Biochemist: The target is a bacterial HTH MerR-type domain-containing protein: MNQNDFKIGDLARATGTKVVTIRYYEKIGLLPPPGRSPGNYRSYNKAALDRLRFIRRCRGLGFPLDQIRELLDLAADVARPCAEVDAITATHLQEVERKIADLKALAAELRQISQTCTGGGTISNCRILNAMTSD

The starting design is an 83-residue minibinder: RSPRERRERRAMAKHMVKNLKEYVKEIKDAQADVKDLKKQLKAAGGKSKDLKQALADKQEALRDLQKDFAAAQRQRAEFLASQ

The predicted pose of the binder on its target:
């Protein structure tokens, strides 16, 4: 990890990122093109390692790739105010909260169906749904 | 899944197919380079330090490509199984 000449496998191990994902990030421009060693293998430096670690951290927090690109562009411009980073984060949180609300609405619909579905041909049958609503 | 998440998953699936094809080409090219370097070294009587180093470097790169190709095949299979 103290070297400035990592192979793609070393980068993958150091960051917990699959090699196919590293090559994908290069293809879409999230990572810069790698250097090439005398044997013509992909060669990475400390800057590439740090950039991939940042991408991994953002993915773990739920950022989609297009927002990670925007954050990387912001980080490259030292004059840019932190408020723009905060705005991107707030937008992602709003999307997560909307998904939670949608799932809660779906659960309420399923509970309502379970409560009205008591016919003899159905399992009463919805005991799984009833248990979910009882607890 | 959101529309954005579905696009990302489809793009990754497409990339995995292209990535496997790229490995096949890279491996074939590296195999040809190893063969050529062996010919050059033999023509030099086996004495060129530069050719010996170039051959060793290329052989290592080929070995790494073959490992990465096998891993990419496994990763695609795992990805497809996860939907």

Where do they meet?

Structural biologist: The binder's first helix lies across target V20, R23, Y24 and K27 and reaches a patch around target R59, P64, L65 and D66. Its second helix meets target K7, K18, V20 and the loop around G39. The site mixes exposed nonpolar surface with many positive charges. All structures and binding effects here are computed, not measured.

Biochemist: Is the binder mutant H15→F better, worse or the same as the start?

Structural biologist: Better, by prediction, so it becomes the running best. The histidine, in the first helix, rests against target R23 and Y24 and hydrogen-bonds to the backbone of V20 and Y24. Phenylalanine gives up those bonds but packs against all three residues and K27. That broader nonpolar contact seems to outweigh even the loss of binder E22's salt bridges to target R23 and K27.

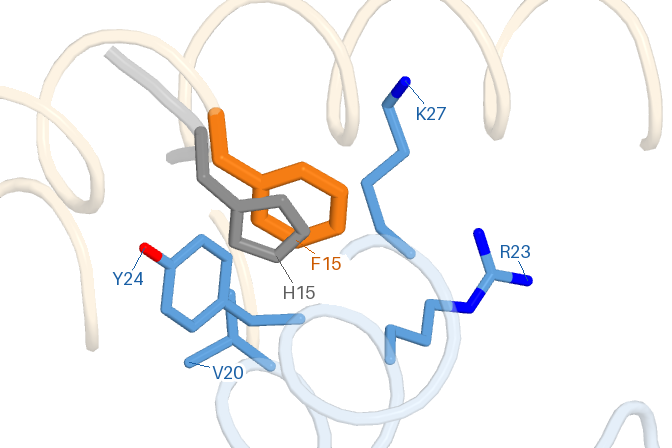
H15→F, with the old side chain gray, the new one orange, and target V20, R23, Y24 and K27 blue. Each close-up shows one of several predicted models, with close polar atoms joined by dashes; the description keeps to bonds found in a majority of the models.

Biochemist: Quick check on R4→L + F15→K: gain, loss or wash?

Structural biologist: A large predicted loss, with no reliable placement of the binder. The mutations remove the arginine that pairs with target D66 and E95, and replace the ring with a positive charge near target R23 and K27. Either could be responsible.

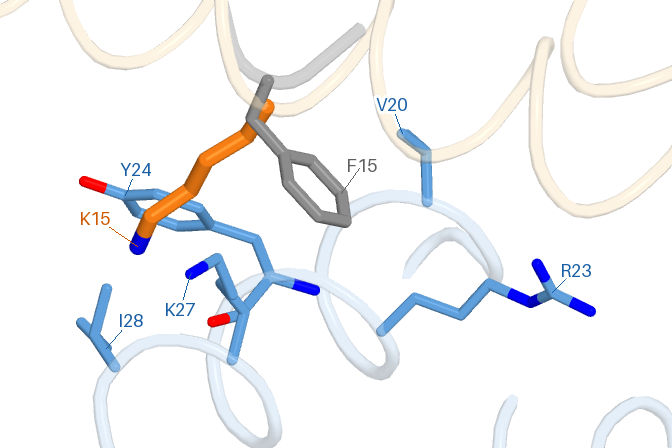
F15→K laid onto the earlier pose, with target V20, R23, Y24, K27 and I28.

Biochemist: How would you tag E8→D: better, worse or tie?

Structural biologist: Worse, as modelled. This first-helix glutamate forms a salt bridge with target R59 and a hydrogen bond to the backbone of L65. Aspartate still touches L65 but makes neither bond, probably because it is one carbon shorter.

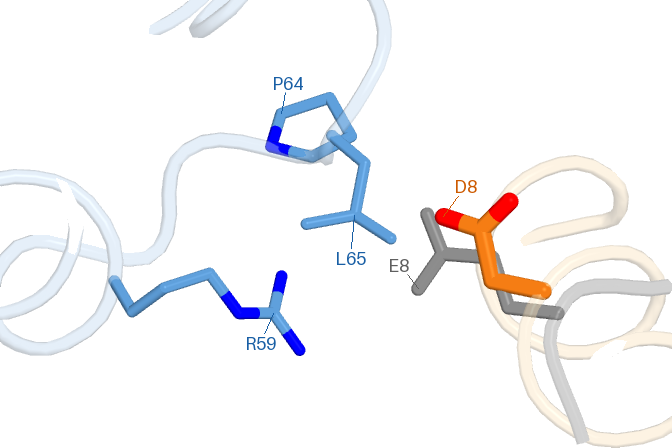
E8→D beside target R59, P64 and L65.

Biochemist: Does F15→Y favour binding or disfavour it?

Structural biologist: It is predicted to disfavour it. Tyrosine keeps the ring's contacts and adds a hydrogen bond to the backbone of target R23, while binder E22 regains its bridge to that arginine. The contacts don't explain the drop, though stripping water from the hydroxyl may carry a cost.

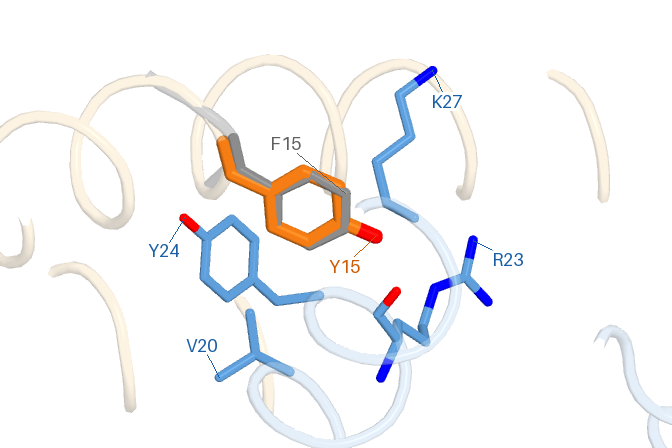
F15→Y among target V20, R23, Y24 and K27.

Biochemist: Does P3→A hurt or help?

Structural biologist: Neither, by prediction. At this spot near the start of the first helix, neither residue keeps contact with the target. Binder E22 again pairs with target R23, without evident benefit, and proline stays.

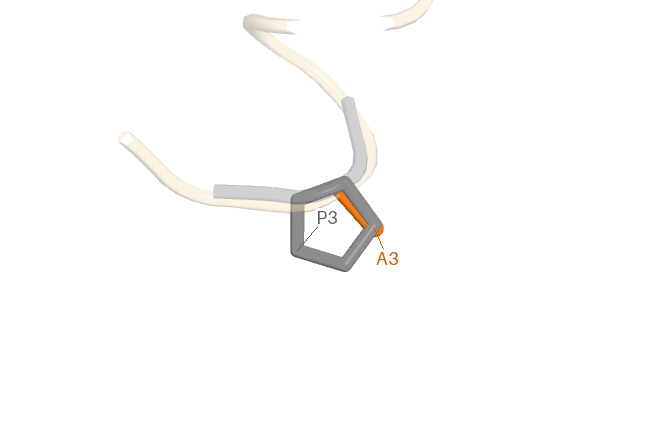
P3→A, with no target residue close enough to draw.

Biochemist: Is E8→M better, worse or the same as the running best?

Structural biologist: Far worse in the prediction, which yields no trustworthy pose. Methionine has length but lacks the carboxylate that engages target R59 and the L65 backbone, suggesting that these polar links anchor this end of the helix.

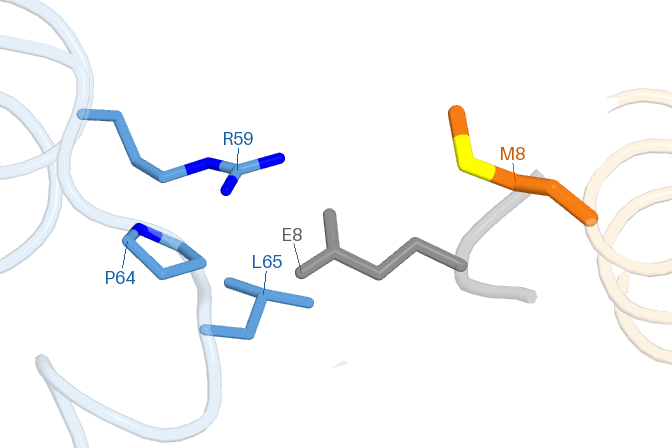
E8→M laid onto the earlier pose, near target R59, P64 and L65.

Biochemist: And R7→E + N19→D: gain, loss or wash?

Structural biologist: A computed wash, so neither is kept. Binder position 7 has no lasting target contact either way. At 19, also in the first helix, a hydrogen bond to target R23 becomes a salt bridge. Meanwhile binder K58 loses its hydrogen bond to the backbone of target G39, which may offset any gain.

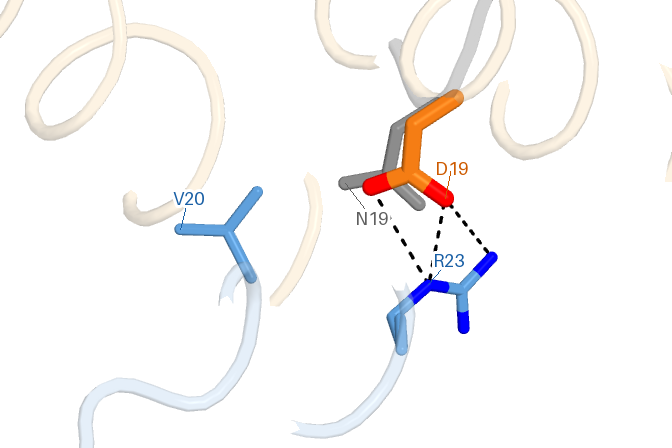
N19→D beside target V20 and R23.

Biochemist: Tag D57→V for me: better, worse or tie.

Structural biologist: A predicted tie. The aspartate, in the second helix, only grazes target P38 and G39. Valine settles against P38, and binder E22 pairs with target R23, but these additions apparently count for little. The running best still carries only H15→F.

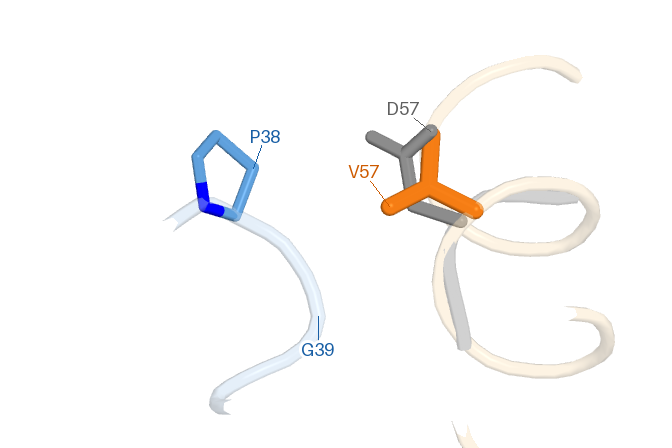
D57→V beside target P38 and G39.

Biochemist: Does Y23→F + A72→S favour binding or disfavour it?

Structural biologist: It favours predicted binding, and both mutations are carried forward. In the first helix, the ring still lies against target R23 but loses its hydrogen bond to it. In the second, serine brushes target V19 and V20, where alanine has no steady contact. These small changes don't clearly explain the gain, and neither mutation can be credited alone.

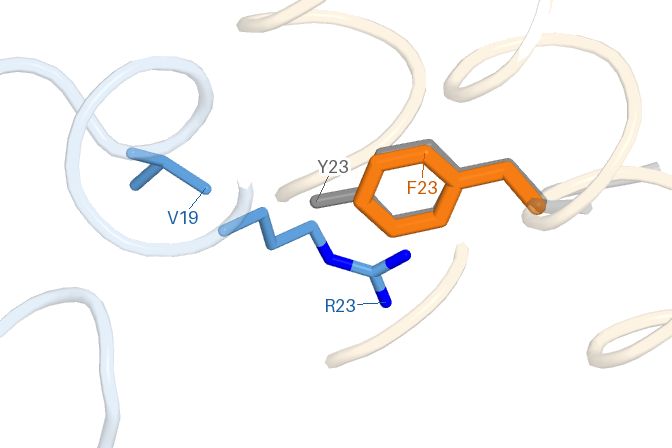
Binder Y23→F beside target V19 and R23.

Biochemist: Say whether Q75→E hurts or helps.

Structural biologist: It helps, as modelled, and joins the running best. The second-helix glutamine touches target K18 and V20 and hydrogen-bonds to the V20 backbone. Glutamate keeps all that and adds packing and a backbone hydrogen bond with V19. A carboxylate plausibly suits the exposed backbone amides at the start of this target helix. Binder E22 also regains its bridge to target R23.

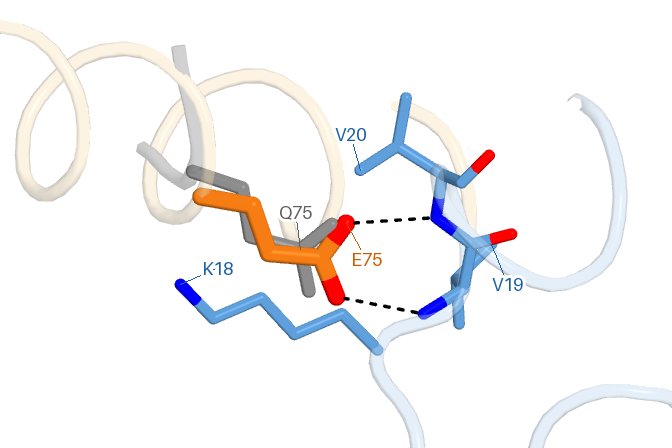
Q75→E beside target K18, V19 and V20.

Biochemist: On this new background, is E8→M better, worse or the same?

Structural biologist: Again far worse by prediction, with no dependable pose. The glutamate sits near the like charge of target D66, but any relief from removing it appears small beside losing its bonds to target R59 and L65.

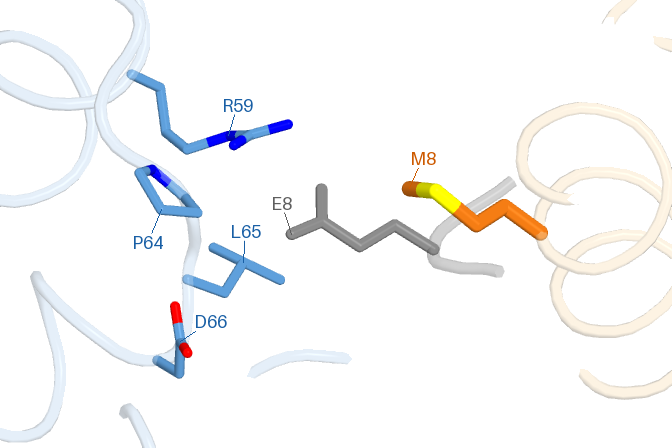
E8→M with target R59, P64, L65 and D66.

Biochemist: Quick check on D64→V: gain, loss or wash?

Structural biologist: A predicted wash, so aspartate stays. In the second helix, valine gives up the salt bridge to target K7 but still leans on it and reaches Y41, while binder D68 meets target I8. The added packing may roughly repay the lost charge pair.

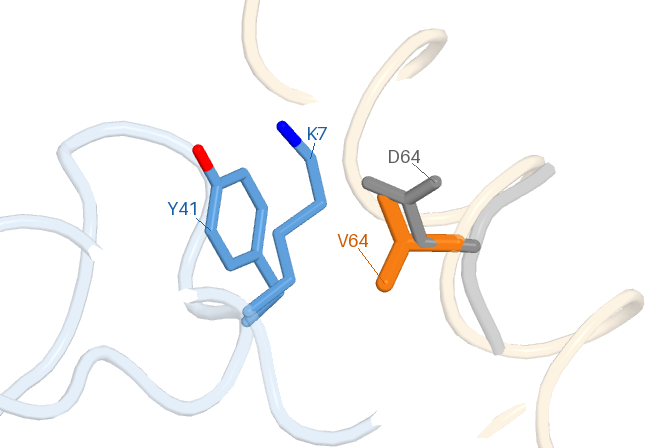
D64→V beside target K7 and Y41.

Biochemist: Which tag fits F23→D: better, worse or tie?

Structural biologist: Worse, as computed. Aspartate replaces ring packing on target R23 with a salt bridge, but binder N19 and E26 lose their bonds to that arginine, with E26 turning to target R36. The ring seems to support an arrangement around the arginine that another acid disrupts.

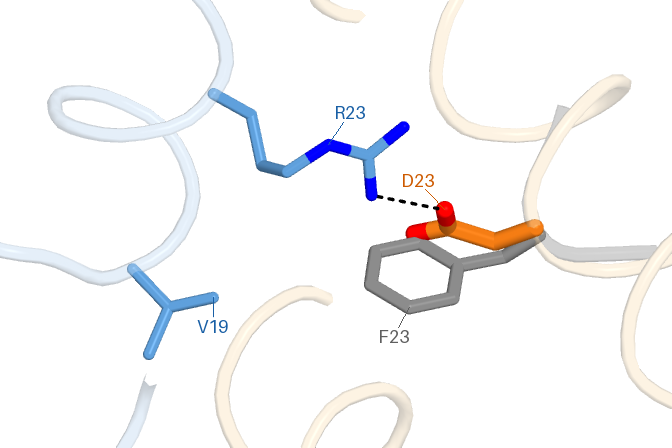
Binder F23→D beside target V19 and R23.

Biochemist: Does N19→Y favour binding or disfavour it?

Structural biologist: It strongly disfavours it in the prediction. Tyrosine contacts target V20 and R23 but lacks asparagine's hydrogen bond to R23, and binder E22 loses its bridge there too. New contacts, from binder M12 to target T21 and binder E78 to target K18, hint that the bulky ring shifts the binder.

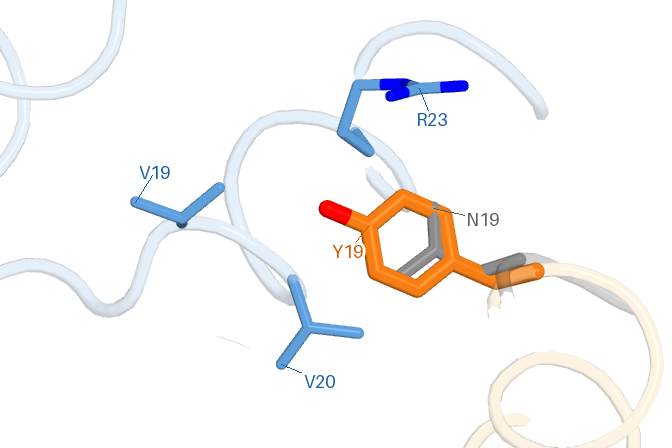
N19→Y beside target V19, V20 and R23.

Biochemist: Does S72→I + E75→R hurt or help?

Structural biologist: It hurts predicted binding badly, leaving the pose uncertain. Arginine's side chain cannot accept hydrogen bonds from the backbone of target V19 and V20, and it brings positive charge toward target K18. Isoleucine might also crowd a surface that serine only skims, so the blame can't be assigned.

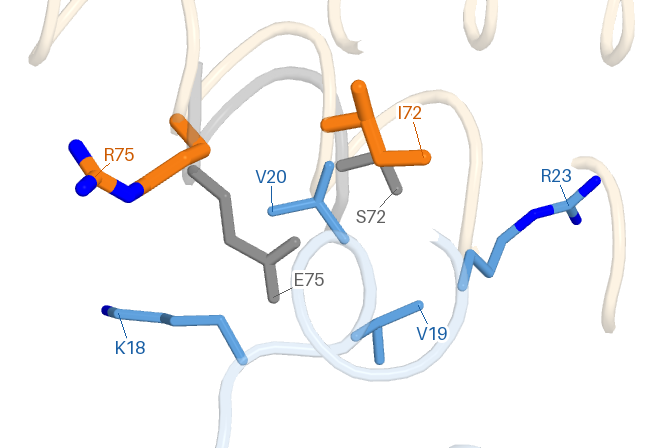
S72→I + E75→R with target K18, V19, V20 and R23.

Biochemist: Is R4→W + E26→F better, worse or the same as the running best?

Structural biologist: Far worse, as modelled, and no convincing complex emerges. Binder R4 pairs with target D66, and binder E26 with target R23. Large neutral rings at these distant points on the first helix can make neither salt bridge, though either lost charge or added bulk could be the cause.

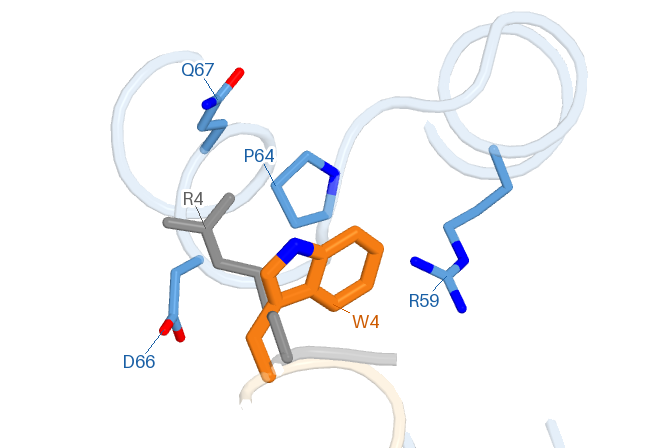
R4→W with target R59, P64, D66 and Q67.

Biochemist: What about E26→K + D57→E: gain, loss or wash?

Structural biologist: A large predicted loss. Lysine loses the bridge to target R23, and glutamate loses the contact that binder D57 now makes with target P38. Binder F23, K58 and E60 also let go of target R23, G39 and K7, respectively. Repulsion between the lysine and target R23 is a likely contributor, but it isn't tested alone.

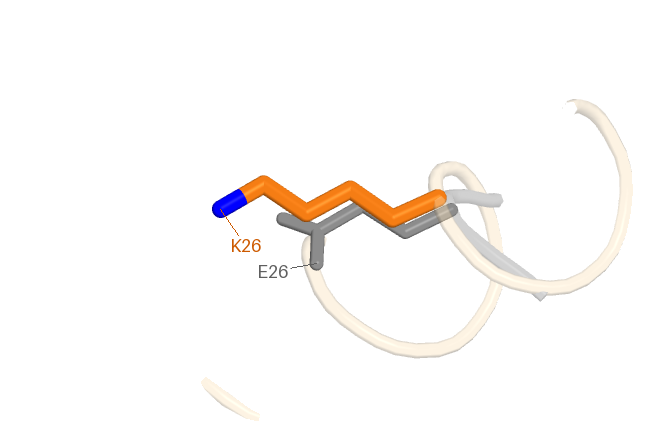
E26→K with the old binder laid onto the new pose and no target residue close enough to draw.

Biochemist: Tag R4→V + E60→V: better, worse or tie.

Structural biologist: A tie, by prediction, so neither is adopted. Binder V4 scarcely reaches target P64, V60 makes no steady contact, and the salt bridges to target D66 and K7 from these positions are gone. Binder D68 gains contact with target I8. Both bridges look dispensable, which points toward F15→K and E26→F in the earlier pairs, although leucine or tryptophan at 4 could behave differently from valine.

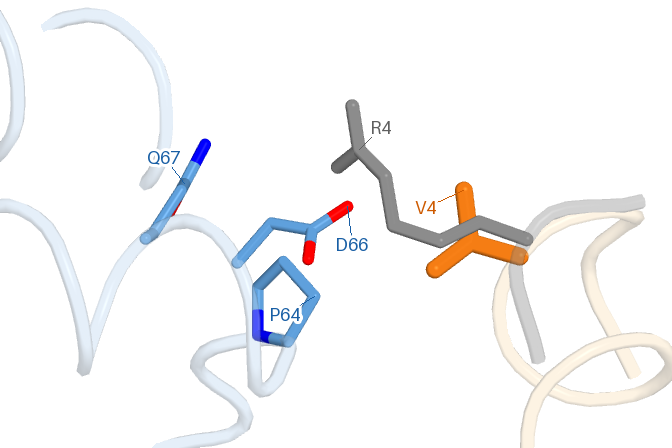
R4→V beside target P64, D66 and Q67.

Biochemist: Which design comes out best overall?

Structural biologist: The one carrying H15→F + Y23→F + A72→S + Q75→E, which has a confidently modelled interface and is predicted to bind far better than the start: RSPRERRERRAMAKFMVKNLKEFVKEIKDAQADVKDLKKQLKAAGGKSKDLKQALADKQEALRDLQKDFAASQRERAEFLASQ

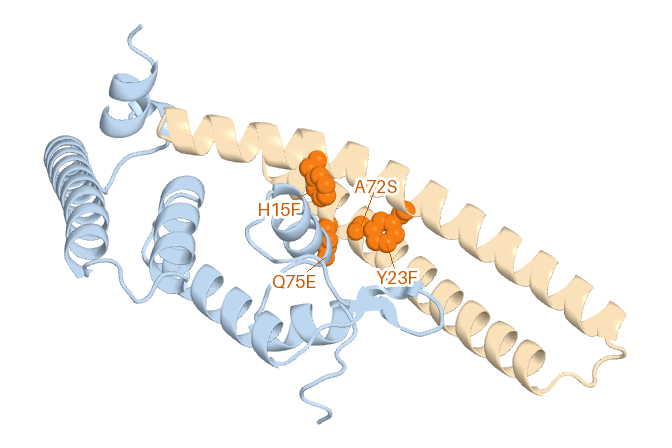
The whole final complex, with the target pale blue, the binder pale orange and the side chains that differ from the start as orange spheres.

Biochemist: So what does this target want from a binder?

Structural biologist: The predictions favour glutamate at binder position 8, reaching target R59 and the L65 backbone, and at 75, meeting the backbone of target V19 and V20. At 15 they favour phenylalanine, lying across target V20, R23, Y24 and K27. Around target R23 they prefer a mixture of binder side chains: a small polar one at 19, a ring at 23 and probably an acid at 26. Phenylalanine at 23 and serine at 72 are supported as an improvement only together.

Binder positions 3, 4, 7, 57, 60 and 64 each tolerate at least one substitution. The predictions argue against shortening or neutralising E8, adding a hydroxyl to F15, or putting a bulky ring at 19 or aspartate at 23. Judging from paired mutations, they also argue against positive charges at 15, 26 or 75, which face an already positive part of the target.